The target is a response regulator transcription factor from Anaerolineae, possibly just one domain of it. The site spans a helical surface of mixed charged and hydrophobic residues, nearby loops and a short strand near the N-terminus.

Target sequence: MQLQIAFETKQQSPLSSREWDILLLLAEDYSNAQIARHLVISQHTVKVHLRHIFEKLEAQSRLGVVLLALRRGWLTLV

Starting nanobody (VHH): DVQLVESGGGLVQPGGSLRLSCAASESIFGIALMAWYRQGPGEQRELVAVIYITGRTVYADSVKGRFTISRDNAKNMVYLLMSNLRPEDTAVYYCNRGGNGPWGQGTQVTVSS

The two are predicted to dock like this:
């Protein structure tokens, strides 16, 4: 199962540009360490962004974030 | 926010090729994905191709095998190589970081005999 950004939907997101980057890599099933390496930031910074994402989206987990992004049409299953 | 400027569009005959360029105002090294979109006359903007920071690419079915997206981090450029162009590829083409952030003016591609 693979996710990608939606082909037809472009709606406004409450996430900052960096938070959006992190959500996209979460959807690729990457760990915090892998996200940190790809974005060239610390794991601490990744955790801070994740906390803000959880707050903004009212999500409780990484899975919850991905499921909500699917519901909002930001991502689709491939 | 990174500013993106599209170029390379033009008028080509069916079967022709073009390479579109997307110049970024800042390094694209830490950007999770870059994408090309297009909008034809009277149509909604649609995703054409995606390239992730990991190297993964995704293409719309209508362009698979004909278009190639790439990125050159040293030059802060993203490219779309379009081959075997068809009249239905006529559109304004935009680059963007996945539909998040501002849109540029785009670059017009017209495929006509």
């Amino acid at each position: 199962m693979q996710l990608q950004i939606a082909f037809e939907t472009k709606q406004q997101s409450p996430l900052s540009s960096r938070e959006w980057d992190i959500l996209l890599l979460l959807a690729e099933d990457y760990s915090n360490a892998q996200i940190a390496r790809h974005l060239v930031i610390s794991q601490h910074t990744v955790k801070v962004h994740l906390r803000h994402i959880f707050e903004k989206l009212e999500a409780q987990s990484r899975l919850g974030v991905v499921l909500l992004a699917l519901r909002r049409g930001w991502l689709t299953l491939v | 926010d990174v500013q993106l400027v599209e170029s390379g569009g033009g008028l080509v005959q069916p079967g022709g090729s073009l390479r579109l360029s997307c110049a970024a105002s800042e390094s694209i090294f830490g950007i999770a994905l870059m994408a090309w979109y297009r909008q034809g006359p009277g149509e909604q903007r649609e995703l054409v191709a995606v390239i992730y920071i990991t190297g993964r690419t995704v293409y719309a079915d209508s362009v698979k095998g004909r278009f190639t997206i790439s990125r050159d981090n040293a030059k802060n450029m993203v490219y779309l190589l379009m081959s075997n162009l068809r009249p239905e590829d006529t559109a304004v083409y935009y680059c963007n970081r996945g539909g998040n952030g501002p849109w540029g003016q785009g670059t017009q591609v017209t495929v006509s005999s």

Residues are numbered sequentially along each chain, not by an antibody scheme. All structures and binding effects here are computed, judged from a model's view of the interface rather than measured. Each design is built on and compared with the reference, the best nanobody so far, and all swaps are in the nanobody.

## Design 1

G30V/T54V alters CDR1's Gly30, whose backbone hydrogen-bonds to target Arg18, and CDR2's Thr54, which rests against target Tyr30 and His38. Predicted binding is essentially unchanged, so the start remains the reference. Val30 keeps the bond and reaches target Leu39 and Val40, while Val54 loses His38. Gain and loss may cancel.

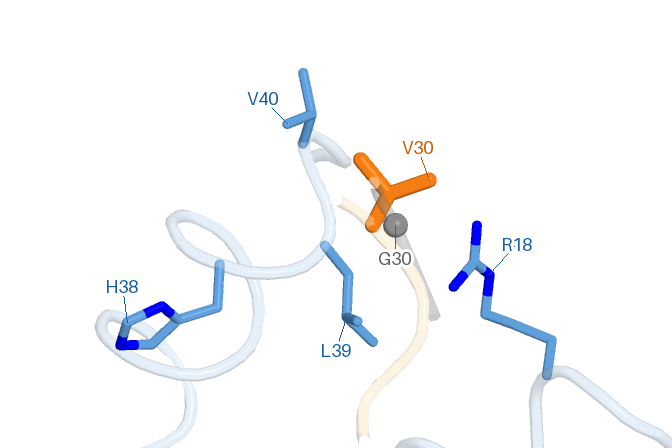
G30V near target Arg18, Leu39 and Val40, with the old side chain gray, the new one orange and target residues blue. Each close-up shows one of several predicted models, with close polar atoms joined by dashes; only those that persist from model to model count as bonds in the text.

## Design 2

R56P/N100E replaces CDR2's Arg56, which forms a salt bridge with target Glu28 and hydrogen bonds with Gln2 and the Leu3 backbone, and CDR3's Asn100, which lies against target Trp20. The design scores far below the reference, and no reliable complex emerges. Proline can supply none of arginine's polar contacts, a plausible cause, though Glu100 may contribute.

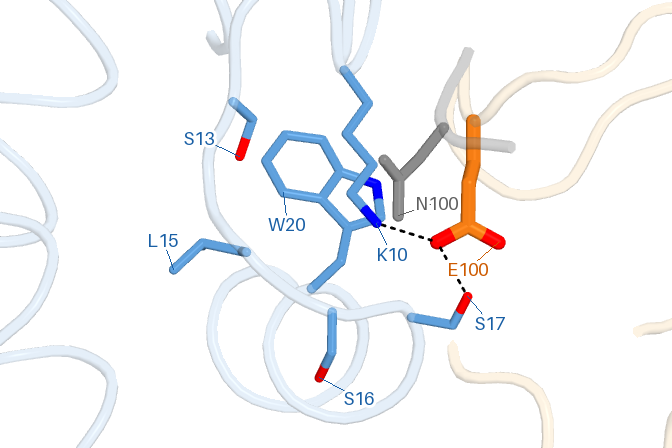
N100E near target Ser17 and Trp20.

## Design 3

I31K changes a CDR1 isoleucine that only grazes target Asp21. This swap alone is predicted to destabilize the complex severely, leaving its arrangement uncertain. The contacts do not explain why; Ile31 may support the loop's shape.

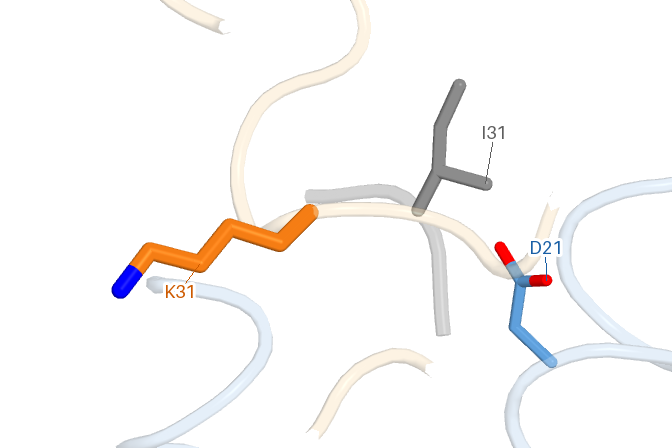
I31K beside target Asp21.

## Design 4

G30R/I31D/Y52H/V58Q changes Gly30 and Ile31, by target Arg18 and Asp21, plus CDR2's Tyr52 and Val58, which contact target Glu28 and Phe7 respectively. The modelled interaction gets much weaker, with no dependable placement. Both new CDR1 charges could face like charges, and glutamine is a polar partner for a phenyl ring, but these effects cannot be separated.

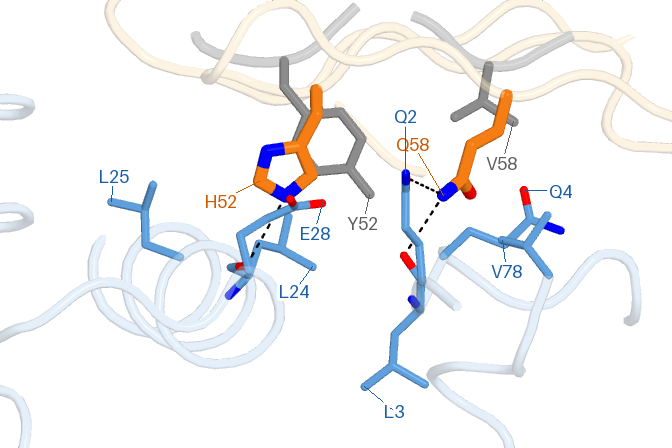
Y52H/V58Q near target Gln4 and Glu28.

## Design 5

R97K/N100D swaps two CDR3 residues: Arg97, salt-bridged to target Asp21, and Asn100, against target Trp20. The result is a far poorer predicted binder that the model cannot place with confidence. Lysine keeps the charge but lacks arginine's reach and forked hydrogen-bonding group, which may matter; Asp100 could also be responsible.

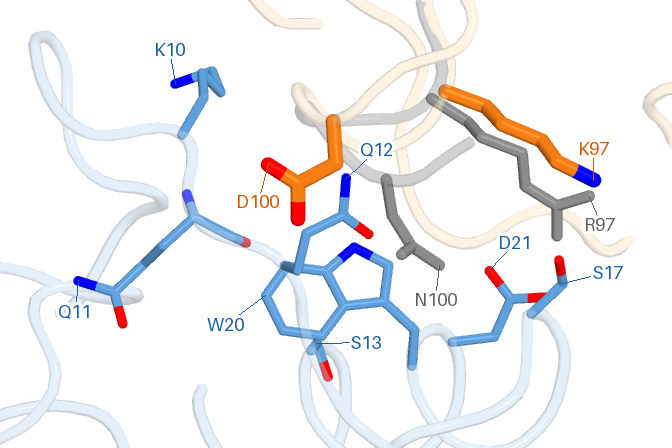
R97K/N100D laid onto the earlier design's pose, near target Trp20 and Asp21.

## Design 6

V50D/T54H/G99R/N100M involves CDR2's Val50, against target Ile5; Thr54, against target Tyr30 and His38; CDR3's Gly99, with no steady partner; and Asn100, against target Trp20. It scores far below the reference and yields no trustworthy structure. A carboxylate beside hydrophobic Ile5 is one suspect among several.

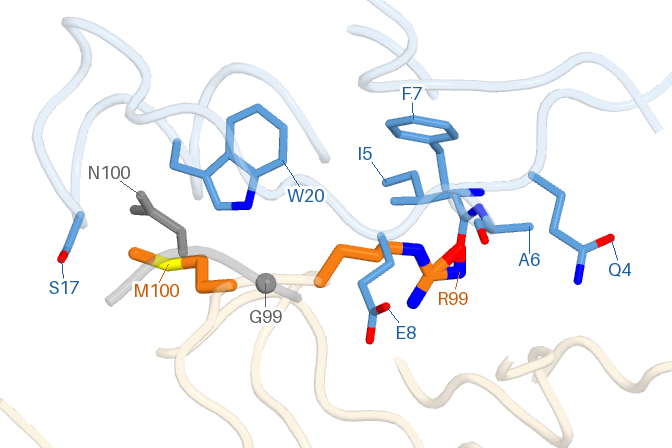
G99R/N100M near target Phe7, Glu8 and Trp20.

## Design 7

R97G removes the side chain that pairs with target Asp21. The modelled interaction becomes far weaker, and the nanobody's position is unresolved. This swap isolates Arg97, suggesting that its salt bridge anchors the complex, although glycine may also loosen CDR3.

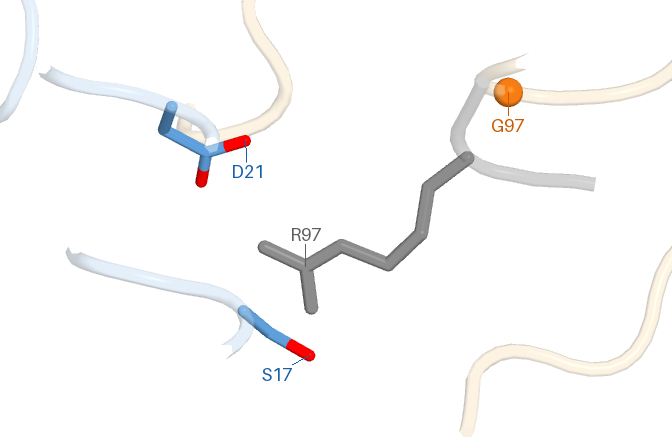
R97G near target Ser17 and Asp21.

## Design 8

G98Q/G99P replaces two CDR3 glycines: Gly98 skims target Ile5 and Trp20, and Gly99 has no lasting contact. This is a better predicted binder and becomes the reference. Gln98 hydrogen-bonds to target Ser17, and Pro99 takes over the Trp20 contact from Asn100. Proline rings sit well on aromatic faces, and losing two glycines probably stiffens the loop.

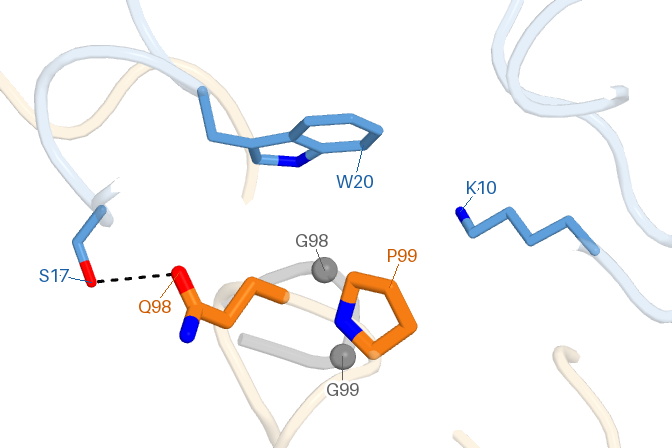
G98Q/G99P near target Ser17 and Trp20, with the old binder laid onto the new pose.

## Design 9

F29S/I31F/I53T/V58K changes four hydrophobic residues. In CDR1, Phe29 touches target Val40 and Ile31 grazes Asp21; in CDR2, Ile53 meets target Leu25 and His38, and Val58 meets Gln4 and Phe7. The design scores far below the reference.

Lys58 bonds to target Glu28 and the Leu3 backbone, while the nanobody's Arg56 loses its own Leu3 bond. Ser29, Thr53 and Lys58 give up target Val40, Leu25 and Phe7, and Phe31 adds little. Lost hydrophobic packing probably outweighs the new salt bridge.

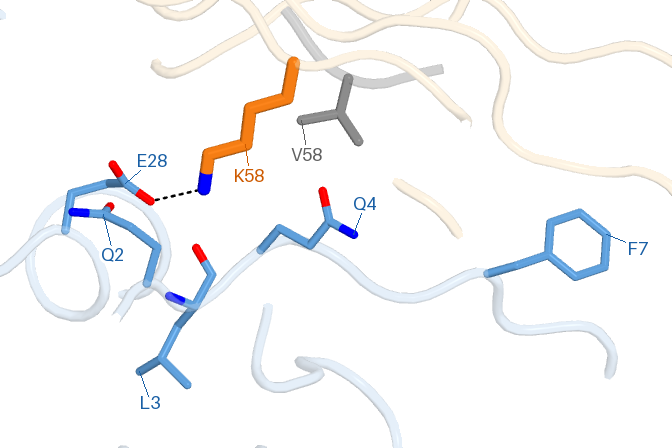
V58K near target Leu3, Phe7 and Glu28.

## Design 10

F29Y/I31A/A32V/N100Y again changes Phe29, on target Val40, and Ile31, by Asp21. It also replaces CDR1's Ala32, nestled against target Asp21, Leu24 and Leu25, and Asn100, now just brushing target Gln12 and Ser13. These swaps are predicted to destabilize the complex greatly.

Val32 keeps alanine's contacts and Tyr100 reaches target Ser13 and Trp74, but Tyr29 barely meets Val40. The unchanged Gly30, Tyr52 and Ile53 lose contacts with target Arg18, Glu28 and His38, suggesting that the nanobody shifts.

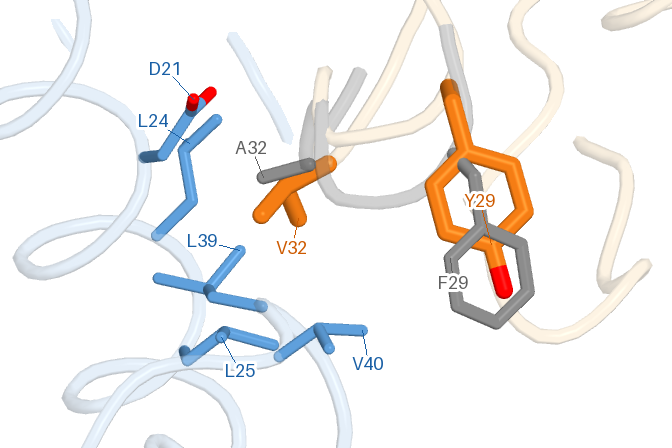
F29Y/A32V near target Asp21, Leu24, Leu25 and Val40.

## Design 11

G30N/Y59K/Q98N/N100G alters Gly30 and Gln98, hydrogen-bonded to target Arg18 and Ser17 respectively, and Tyr59 (CDR2) and Asn100, which only brush target Phe7 and Gln12/Ser13. The modelled interaction gets stronger, making this the reference.

Asn30 keeps the backbone bond and adds target Leu39, while the shorter Asn98 both bonds to and rests on Ser17. Lys59 and Gly100 contribute little contact, and Arg56 loses its bond to target Leu3 and its packing on Glu28. A closer fit at 30 and 98 may explain the gain, but no swap is isolated.

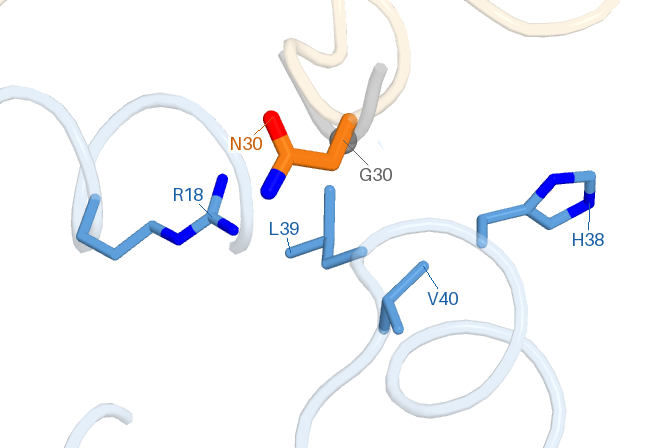
G30N near target Arg18 and Leu39.

## Design 12

N30G/V58K/K59Y/G100I changes Asn30, on target Arg18 and Leu39; Val58, on target Phe7; Lys59, barely reaching that ring; and Gly100, with no steady partner. A far poorer predicted binder results, without a credible docked structure. Gly30 and Tyr59 were tolerated in earlier references, so Lys58 and Ile100 are the likelier causes.

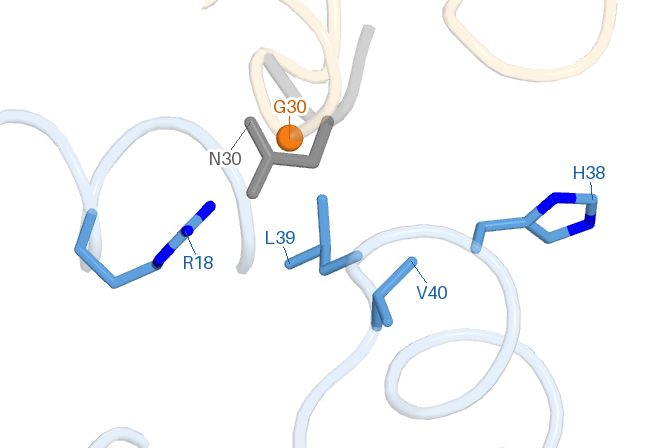
N30G near target Arg18, Leu39 and Val40.

## Design 13

N30E/T54Y/R97Y/N98W replaces Asn30 (on target Arg18 and Leu39), Thr54 (on target Tyr30), Arg97 (paired with target Asp21) and Asn98 (bonded to target Ser17). It scores far below the reference, with no convincing binding mode. Losing Arg97 could suffice, as design 7 suggests, and three new aromatics may crowd the interface.

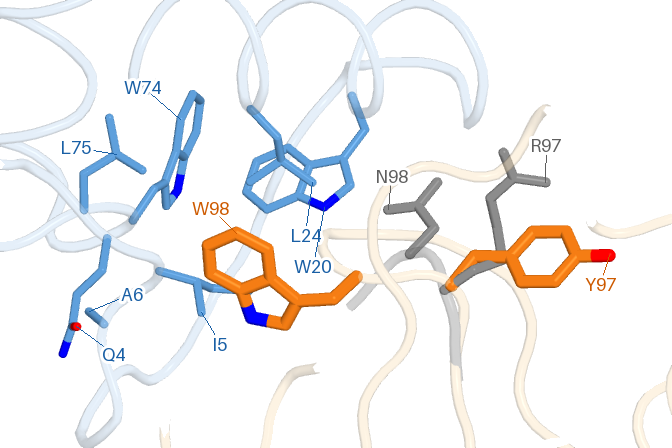
R97Y/N98W laid onto the earlier design's pose, near target Ile5, Trp20 and Leu24.

## Design 14

T54D/P99G changes Thr54, against target Tyr30, and Pro99, against target Gln11 and Trp20. The modelled interaction weakens sharply, and the placement becomes unreliable. Glycine presumably gives up proline's packing and stiffness, while Asp54 may bring a charge too near target Glu28.

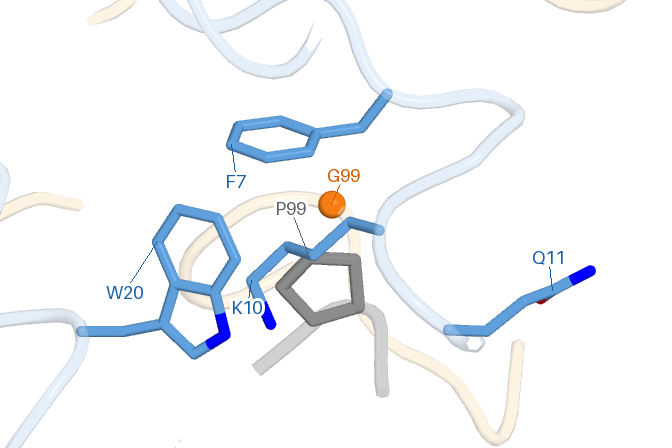
P99G near target Gln11 and Trp20.

## Design 15

N30G/I53T/V58K/N98G alters Asn30, on target Arg18 and Leu39, along with Ile53, Val58 and Asn98, which contact target His38, Phe7 and Ser17 respectively. The complex is predicted to be much less stable.

Thr53 keeps His38, but the glycines lose Leu39 and Ser17. Lys58 again pairs with target Glu28 and leaves Phe7. The nanobody's Ala60 also loses Phe7, and its Leu47 and Val50 lose Ile5, so the hold on the target's N-terminal stretch appears to loosen.

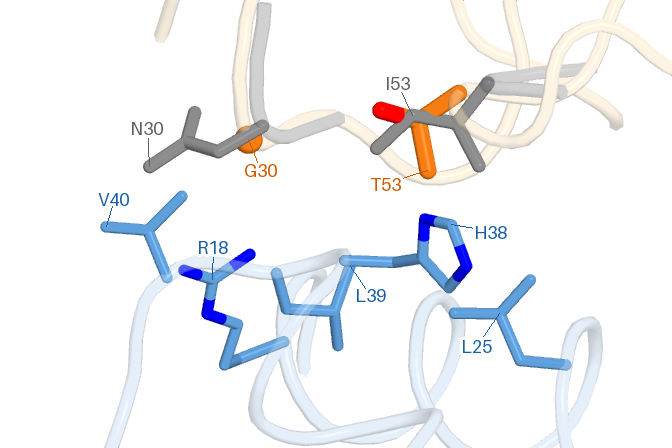
N30G/I53T near target Arg18, His38 and Leu39.

## Design 16

V50A trims the CDR2 valine that sits against target Ile5. It scores above the reference and replaces it. Ala50 barely reaches Ile5, yet Arg56 regains its bond to the target's Leu3 backbone and Asn98 now meets target Trp20. A smaller side chain that stays nonpolar, unlike design 6's aspartate, may let its neighbours settle closer.

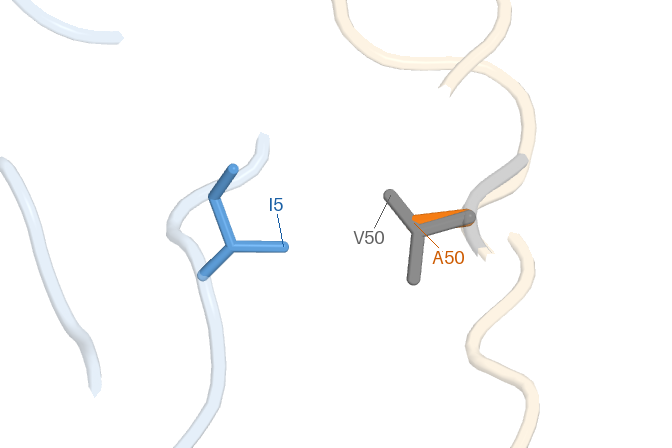
V50A beside target Ile5.

## Design 17

N30G/T54D/N98G/G100Y changes Asn30 (on target Arg18 and Leu39), Thr54 (on target Tyr30), Asn98 (on target Ser17 and Trp20) and Gly100 (skimming target Gln12). This is a much poorer predicted binder.

Asp54 hydrogen-bonds to target Tyr30, and Tyr100 reaches target Ser13 and Trp20. However, the glycines surrender Leu39 and the Ser17 bond, and Arg56 loses its packing on target Gln2 and its Leu3 bond. The new contacts apparently cannot make up for those losses.

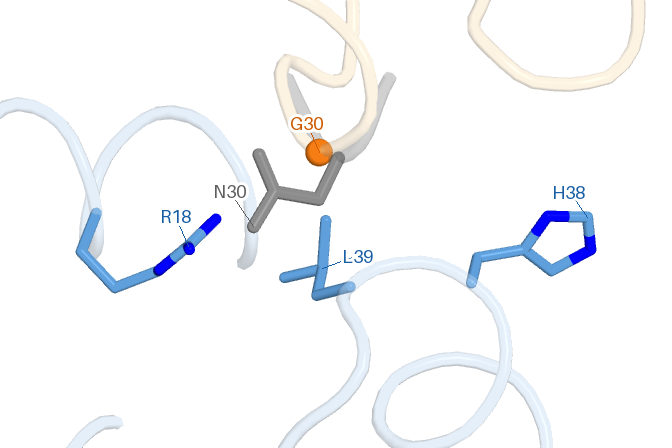
N30G near target Arg18, His38 and Leu39.

## The resulting nanobody

Design 16 is the best overall, a far better predicted binder than the start, with a confidently modelled interface. It carries G30N/V50A/Y59K/G98N/G99P/N100G, accumulated through designs 8, 11 and 16.

Final sequence: DVQLVESGGGLVQPGGSLRLSCAASESIFNIALMAWYRQGPGEQRELVAAIYITGRTVKADSVKGRFTISRDNAKNMVYLLMSNLRPEDTAVYYCNRNPGGPWGQGTQVTVSS

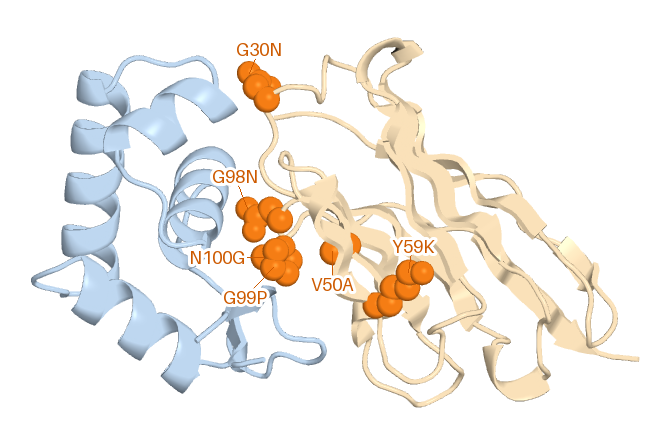
The final complex, target pale blue and nanobody pale orange, with side chains that differ from the start as orange spheres.

## What the predictions favor

On the target's helical face, the predictions favor nanobody Arg97 paired with Asp21, and a compact CDR3 with Asn98 bonded to Ser17 and Pro99 against Trp20. In CDR1, the backbones of Asn30 and Ala32 bond to target Arg18 and Asp21, while Phe29, Ala32 and Leu33 cover the target's hydrophobic Val40, Leu25 and Leu24.

Along the target's N-terminal stretch, they favor nanobody Arg56 bridging Leu3 and Glu28, nonpolar Leu47, Val58 and Ala60 around Phe7, and a small alanine at 50 facing Ile5. Nanobody Tyr52, Ile53 and Thr54 complete the contact with target Glu28, His38 and Tyr30.

Single swaps give the clearest warnings: avoid stripping Arg97 or putting lysine at 31. Combined swaps also argue, less firmly, against other replacements of Ile31, lysine at 58, aspartate at 50 or 54, and acidic or bulky residues at 100. Added salt bridges or aromatic contacts bring no predicted benefit in designs that lose established packing.